# Reshaping a nanobody against the acetyltransferase WcaF

The surface this nanobody covered on WcaF, a colanic acid biosynthesis acetyltransferase from Bacteroides, was a stretch of strands bordered by loops. It mixed aromatic rings and aliphatic side chains with hydroxyl groups, histidines and aspartates.

Target sequence: MVRLFGAKIDWNVSLHPTVTIDYPWNLEMKDRSSLGEHCWAYAMASISIGKLSCIGKDVYLLTGSHDIEKNTFDLVTKPIVIGDGCWIATASTVLPNVTIGDYSVIGANSVVCKNVDSYCVVGGNPAKFIKKRIIKE

Starting nanobody: QVQLQESGGGLVQAGGSLRLSCAASGSISRSSTVTWYRQAPGKQREWVATMYGIRVIFYASSVEGRFTLSRDNAKNTVYLQMNSLKPEDTAVYYCNLEQGIAGYWGQGTQVTVSS

Backbone model:
Amino acid sequence: MVRLFGAKIDWNVSLHPTVTIDYPWNLEMKDRSSLGEHCWAYAMASISIGKLSCIGKDVYLLTGSHDIEKNTFDLVTKPIVIGDGCWIATASTVLPNVTIGDYSVIGANSVVCKNVDSYCVVGGNPAKFIKKRIIKE
Amino acid sequence: QVQLQESGGGLVQAGGSLRLSCAASGSISRSSTVTWYRQAPGKQREWVATMYGIRVIFYASSVEGRFTLSRDNAKNTVYLQMNSLKPEDTAVYYCNLEQGIAGYWGQGTQVTVSS
Repeated sequence: MVRLFGAKIDWNVSLHPTVTIDYPWNLEMKDRSSLGEHCWAYAMASISIGKLSCIGKDVYLLTGSHDIEKNTFDLVTKPIVIGDGCWIATASTVLPNVTIGDYSVIGANSVVCKNVDSYCVVGGNPAKFIKKRIIKE
Repeated sequence: QVQLQESGGGLVQAGGSLRLSCAASGSISRSSTVTWYRQAPGKQREWVATMYGIRVIFYASSVEGRFTLSRDNAKNTVYLQMNSLKPEDTAVYYCNLEQGIAGYWGQGTQVTVSS
């Protein structure tokens, strides 16, 4: 494991040059994980990305959001955990306090506001269960 | 250093529309947070809408469905389209830009909605 701009990055991690990483000391990326073009890792709290997870183009990982239940809109920060072997498709958003279980798929243009169990395909805004992921290819 | 200038406020009858602009003196990052707040006399500042990056938008429940937040990166400008305005929307509207660790505020623009 090496540190890059304070982030904990394993050897075979792929970062597109257009990626933005805020608060990089809170980001950890495991072996063979990737962040695609124009991804934003907004790591006000920790972001952990497991092995072999592919983060697609224009994906936002937002650990900071505001409390929409209050008129003062106070800042709330909570971690994001992305498991091993996940695929987060183009233009999806992961909100604070979300854990995405291993080998799950987030469909394009999704907004993930709740935990996703392992081996699940979810999608939509808000993202909802679509089907179990069956790995046979 | 970025400076923000709000414009587009004014006096409008209830049911009317206004478009506020927040113009930045420099580039607005694709990975930025733009927030509109409003403050009526004697009241606390109230959140109106926030745009994370170029596509993730949240609205306060009091304005959802009536207000639309958008941005034009080429013009370094963010817009708040306000439709179906109500007297309770009367306030000074402020834009806030956060990018990197830096935060910037405009001076505000007055919106007055008459009955």

Residues are numbered sequentially along each chain, without an antibody numbering scheme. All structures and binding changes here were computed, not measured.

At the start, the nanobody's CDR1 loop lay against target Thr20, His38, Trp40 and Asp58. CDR2 covered a region including target Tyr60, Leu62, His66 and Thr93, while framework Trp47 met target Ile68 and Asn71. Each step made replacements in the current lead, the best design so far, which was initially this starting nanobody.

## Step 1: Ser32Phe

Ser32, in the binder's CDR1, only grazed target Trp40. The Ser32Phe variant was predicted to bind less tightly than the current lead and was set aside. Aromatic rings can stack, but the phenylalanine also just brushed Trp40, so it apparently added bulk without finding useful packing.

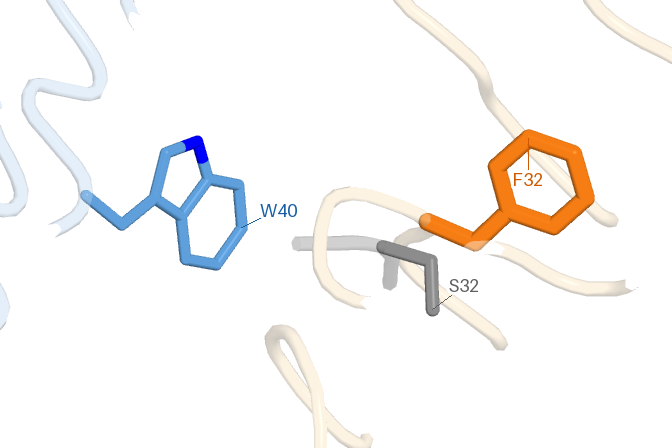
Ser32Phe beside target Trp40, with the old side chain in gray, the new one in orange and the target in blue. Here and below, any dashes link polar atoms that lie close in one sampled model; only those that persist from model to model count as bonds in the text.

## Step 2: Arg55Met and Val56Trp

In the binder's CDR2, Arg55 hydrogen-bonded to target Thr93 and the backbone of Asp58, Ala91 and Ser92, and rested against Tyr60 and Ala91. Its neighbor Val56 packed against target Tyr60 and Thr93. Together, Arg55Met and Val56Trp fell far short of the current lead in predicted binding.

No reliable bound arrangement emerged. Methionine lacks arginine's hydrogen-bond donors and tryptophan is much larger than valine, so either could have been responsible.

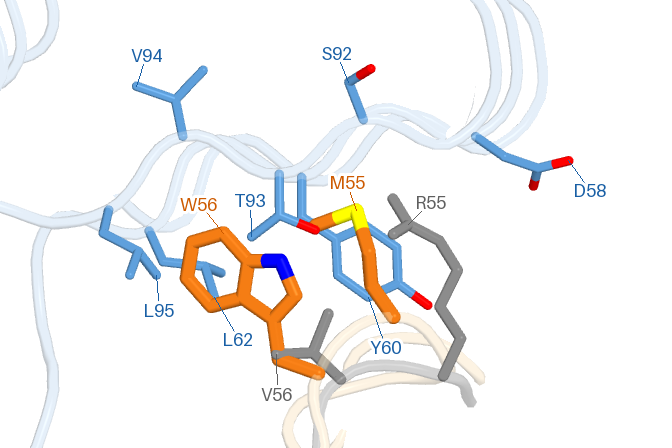
Arg55Met and Val56Trp overlaid on the earlier design's pose, near target Asp58, Tyr60 and Thr93.

## Step 3: Ser32Ala

This replacement removed the hydroxyl from binder Ser32, at the edge of target Trp40. Compared with the current lead, Ser32Ala was expected to bind about equally well, and serine stayed. Alanine made the same faint contact, suggesting that the hydroxyl contributed little and that a small residue was sufficient.

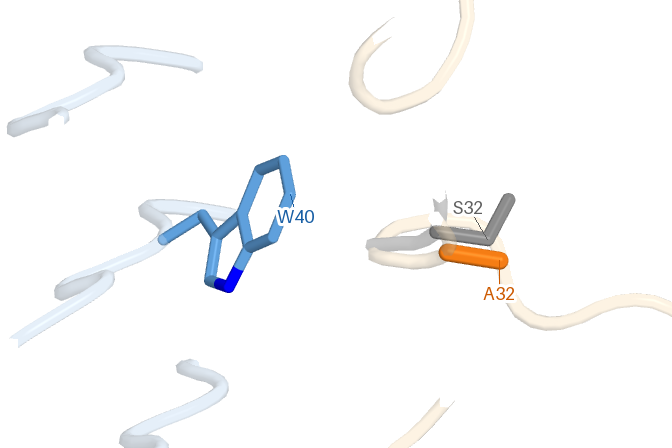
Ser32Ala next to target Trp40.

## Step 4: Val56Phe

Binder Val56, lying against target Tyr60 and Thr93, was now replaced alone. Predicted binding was severely impaired for Val56Phe, and the complex could not be modelled with confidence. The likely trouble was size, since a space that suits valine need not hold a rigid ring.

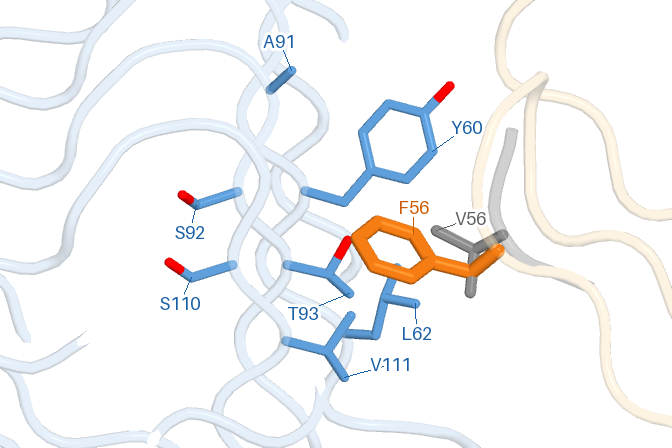
Val56Phe overlaid on the earlier design's pose, near target Tyr60, Thr93 and Val111.

## Step 5: Val56Thr and Ile101Arg

This step paired another replacement of binder Val56, still against target Tyr60 and Thr93, with one of CDR3's Ile101, which skimmed target Tyr23. The combination improved predicted binding and became the current lead.

Thr56, shaped much like valine, kept the packing and added a hydrogen bond to target Thr93. Binder Arg55 meanwhile traded its bond to Thr93 for one to target Tyr60. Arg101 settled against target Tyr23, as arginine's long, flat-tipped side chain often does on aromatic rings. Either replacement, or both, could explain the gain.

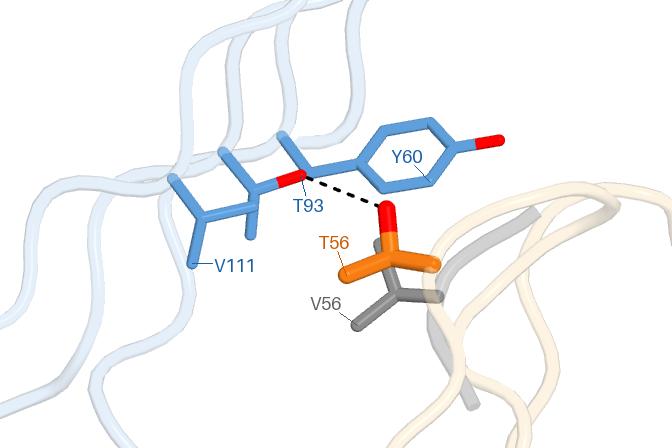
Val56Thr among target Tyr60, Thr93 and Val111.

## Step 6: Arg30Tyr

Binder Arg30, in CDR1, leaned on target His38 and formed a salt bridge with target Asp58. The affinity of Arg30Tyr was estimated to be lower than the current lead's. Tyrosine lost those interactions and made only glancing contact with target Tyr60. Giving up the positive charge opposite the aspartate was probably a main cost.

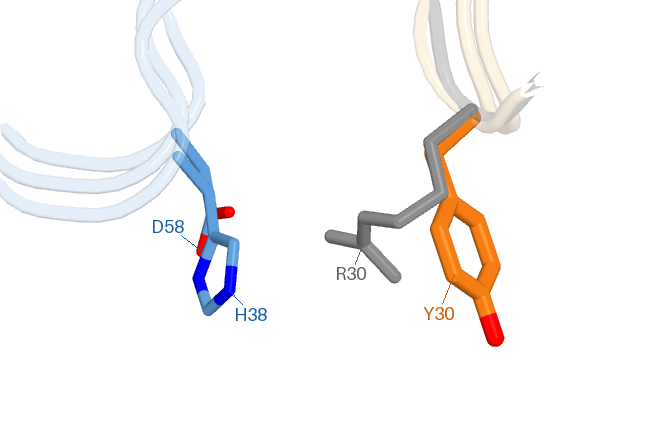
Arg30Tyr with target His38 and Asp58.

## Step 7: Phe58Trp

The binder's Phe58, in CDR2, sat on a hydrophobic patch formed by target Ile68 and Leu95. The Phe58Trp variant was predicted to bind far less tightly than the current lead, with no dependable placement on the target. Tryptophan kept the aromatic character, but its wider ring system may have exceeded the available room.

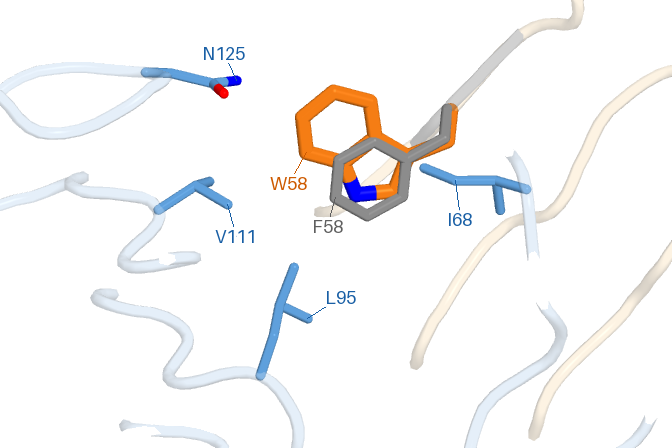
Phe58Trp overlaid on the earlier design's pose, near target Ile68, Leu95 and Val111.

## Step 8: Gln99Arg

Gln99, in the binder's CDR3, had no consistent contact with the target. In the predictions, Gln99Arg outperformed the current lead and took its place, carrying Thr56 and Arg101 along.

The arginine formed a salt bridge with target Asp22. Extra reach and a positive charge apparently put an idle position to work, with no established contact to sacrifice.

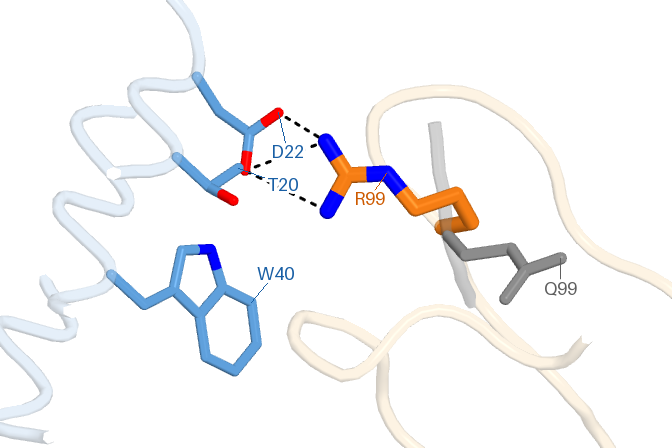
Gln99Arg near target Thr20, Asp22 and Trp40.

## Step 9: Tyr52Arg

In the current lead, CDR2's Tyr52 packed against target Leu62 and Ser65 and hydrogen-bonded to Ser65 and His66, including the latter's backbone. Relative to that lead, Tyr52Arg was computed to bind much worse.

The modelling found no convincing complex. Arginine can donate hydrogen bonds, but a flexible, charged chain was probably a poor substitute for a ring that both packs and holds a hydroxyl in place.

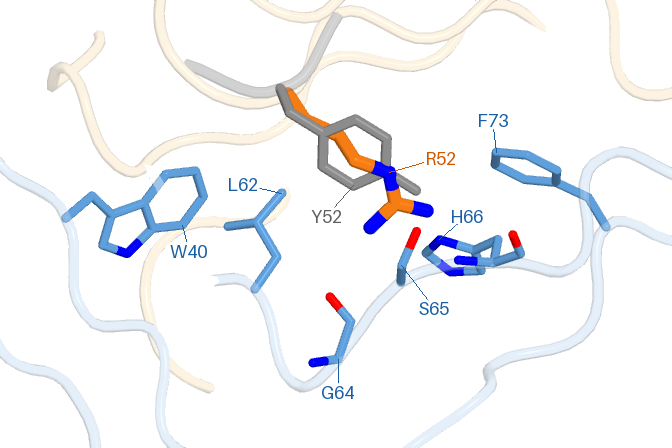
Tyr52Arg overlaid on the earlier design's pose, near target Leu62, Ser65 and His66.

## Step 10: Thr50Leu and Arg55Ser

Binder Thr50, in CDR2, lay against target Phe73. Binder Arg55 bonded to target Tyr60 and the backbone of Asp58, Ala91 and Ser92. With Thr50Leu and Arg55Ser together, predicted binding was badly impaired.

The variant's position on the target was uncertain. Leucine might have crowded Phe73, and serine might have been too short for arginine's partners, but this step could not separate the effects.

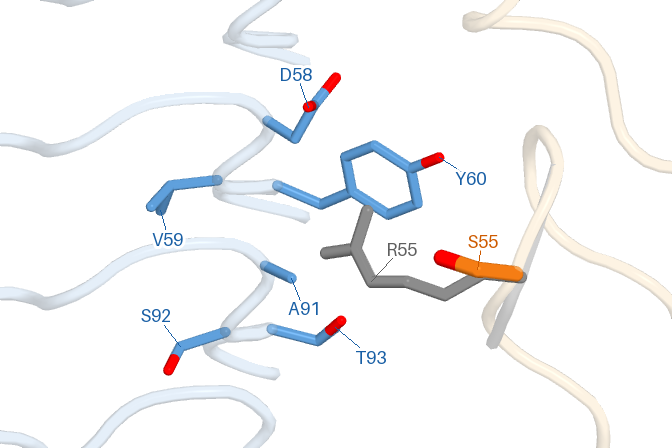
Arg55Ser overlaid on the earlier design's pose, near target Asp58, Tyr60, Ala91 and Ser92.

## Step 11: Arg55Ser

Here binder Arg55, with its bonds to target Tyr60 and the nearby backbone, was replaced while Thr50 stayed. On its own, Arg55Ser worsened predicted binding, though less than the pair had.

Serine scarcely reached Tyr60 and lost the hydrogen bonds. A new bond from the backbone of binder Arg101 to target Tyr23 evidently did not compensate. The milder loss also suggested that Thr50Leu had added harm of its own.

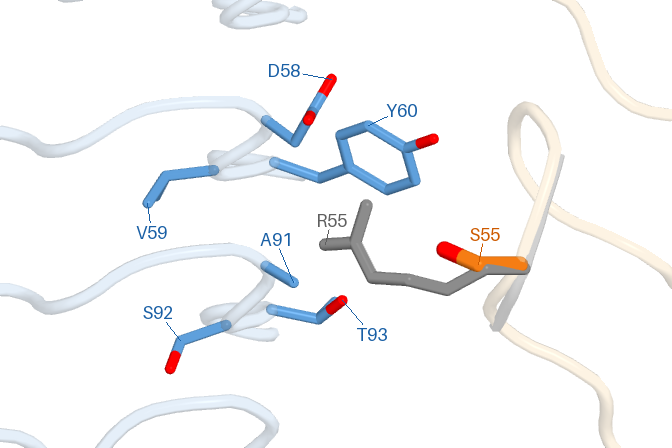
Arg55Ser among target Asp58, Tyr60, Ala91 and Ser92.

## Step 12: Ile54Pro

Ile54, in the binder's CDR2, hydrogen-bonded to target Tyr60 through its backbone. The estimated affinity of Ile54Pro was below that of the current lead.

Proline retained only a light touch on Tyr60, and binder Arg55 switched its bond from Tyr60 back to target Thr93. Proline has no backbone NH and restricts loop shape, either of which could have disturbed this contact.

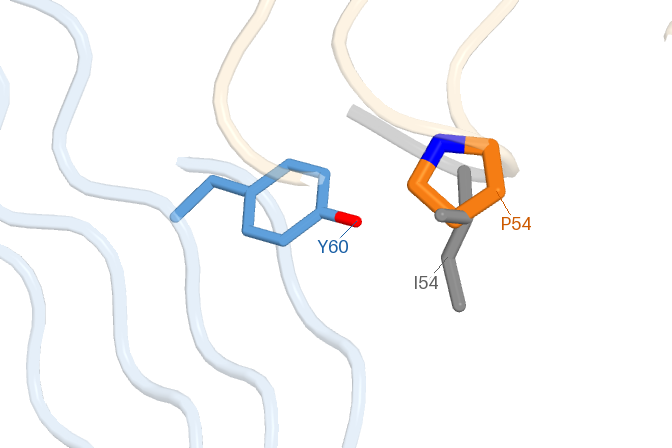
Ile54Pro beside target Tyr60.

## Step 13: Arg55Trp

Binder Arg55 packed on target Tyr60 and Ala91 as well as bonding to the target backbone around them. The Arg55Trp variant was expected to bind much more weakly than the current lead, and it yielded no trustworthy complex. Tryptophan does have an NH donor, but its bulky rings probably could not fit where that donor would be useful.

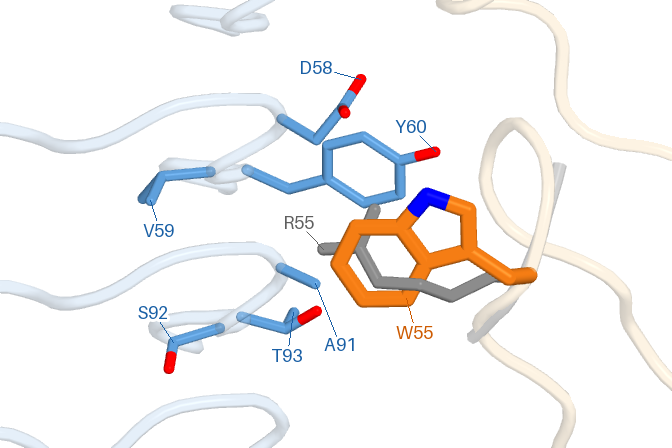
Arg55Trp overlaid on the earlier design's pose, near target Asp58, Tyr60 and Ala91.

## Step 14: Glu98Tyr

Glu98, in the binder's CDR3, made only marginal contact with target His66. Glu98Tyr ranked far below the current lead in predicted binding, and no credible binding mode was found. So slight a contact did not explain so large a loss, although crowding or a change in loop shape was possible.

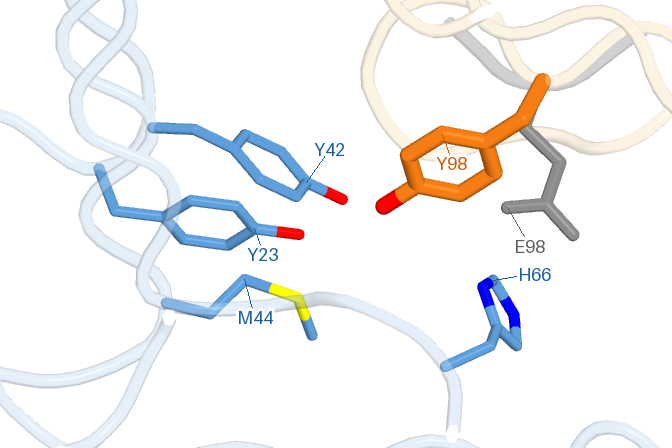
Glu98Tyr overlaid on the earlier design's pose, near target Tyr23, Tyr42 and His66.

## Step 15: Gly53Leu

Binder Gly53, in CDR2, brushed target Trp40 and Tyr60. Against the current lead, Gly53Leu was predicted to bind far worse, with no clear placement on the target. Glycine may have been needed because it leaves room beside those rings, or because it permits backbone angles that leucine disfavors.

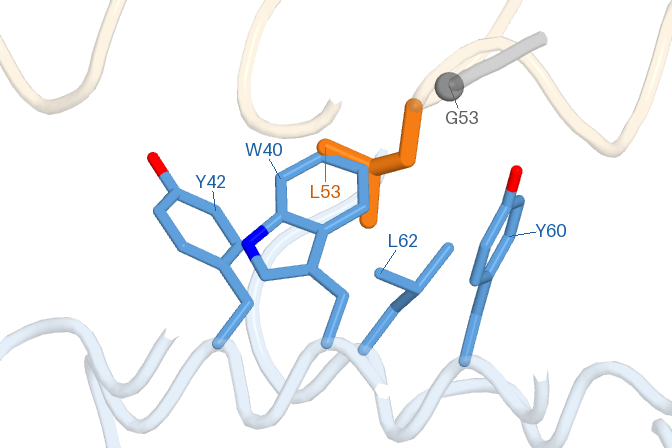
Gly53Leu overlaid on the earlier design's pose, near target Trp40 and Tyr60.

## Step 16: Arg55His

Binder Arg55 still bonded to target Tyr60 and the backbone of Asp58, Ala91 and Ser92, while packing on Tyr60 and Ala91. Predicted binding improved with Arg55His, which became the current lead.

Histidine gave up the bond to Ser92 but kept the other interactions, and binder Phe58 gained packing against target Val111. A compact polar ring may have offered the reach serine lacked without tryptophan's bulk, while being less flexible than arginine.

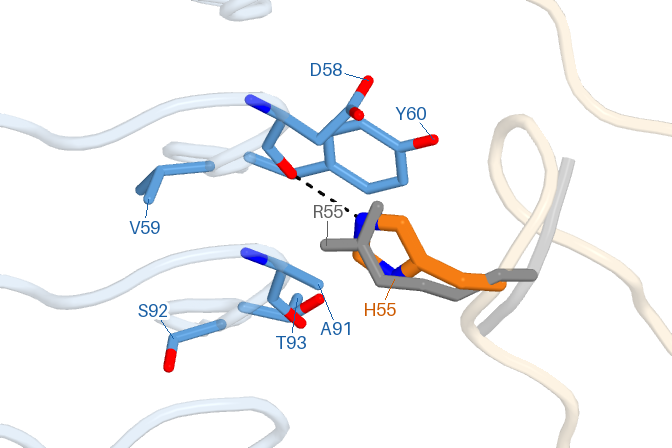
Arg55His among target Asp58, Tyr60, Ala91 and Ser92.

## The resulting design

The best design overall carried Arg55His, Val56Thr, Gln99Arg and Ile101Arg. It was predicted to bind far better than the starting nanobody, although confidence in its modelled interface was only moderate.

Final nanobody: QVQLQESGGGLVQAGGSLRLSCAASGSISRSSTVTWYRQAPGKQREWVATMYGIHTIFYASSVEGRFTLSRDNAKNTVYLQMNSLKPEDTAVYYCNLERGRAGYWGQGTQVTVSS

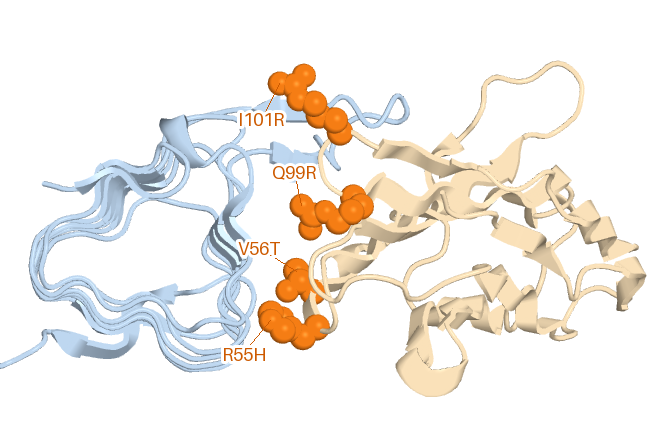
The whole final complex, with the target in pale blue, the binder in pale orange and side chains that differ from the start as orange spheres.

## What this target wants from a binder

The predictions favored a closely fitted CDR2 around target Tyr60. That meant glycine at binder position 53, an undisturbed backbone at 54, and a side chain at 55 able to hydrogen-bond to the target backbone, with histidine the best of those tried. Position 56 suited a small branched residue, though threonine was only tested alongside Arg101.

Binder Tyr52 supplied a ring and hydroxyl at target Leu62, Ser65 and His66, and binder Phe58 covered target Ile68, Leu95 and Val111. Binder Thr35, Tyr37, Trp47 and Thr50 packed around target Phe73, although none was varied alone. Beyond these, the predictions favored arginines at binder positions 30 and 99, facing target Asp58 and Asp22, and accommodated another at 101 against target Tyr23.

They disfavored extra bulk at binder positions 32, 53, 56, 58 and 98, and probably 50, along with arginine at 52, proline at 54, and serine or tryptophan at 55. A faint contact did not imply spare room, and the favored designs preserved the existing fit while adding polar partners for nearby target groups.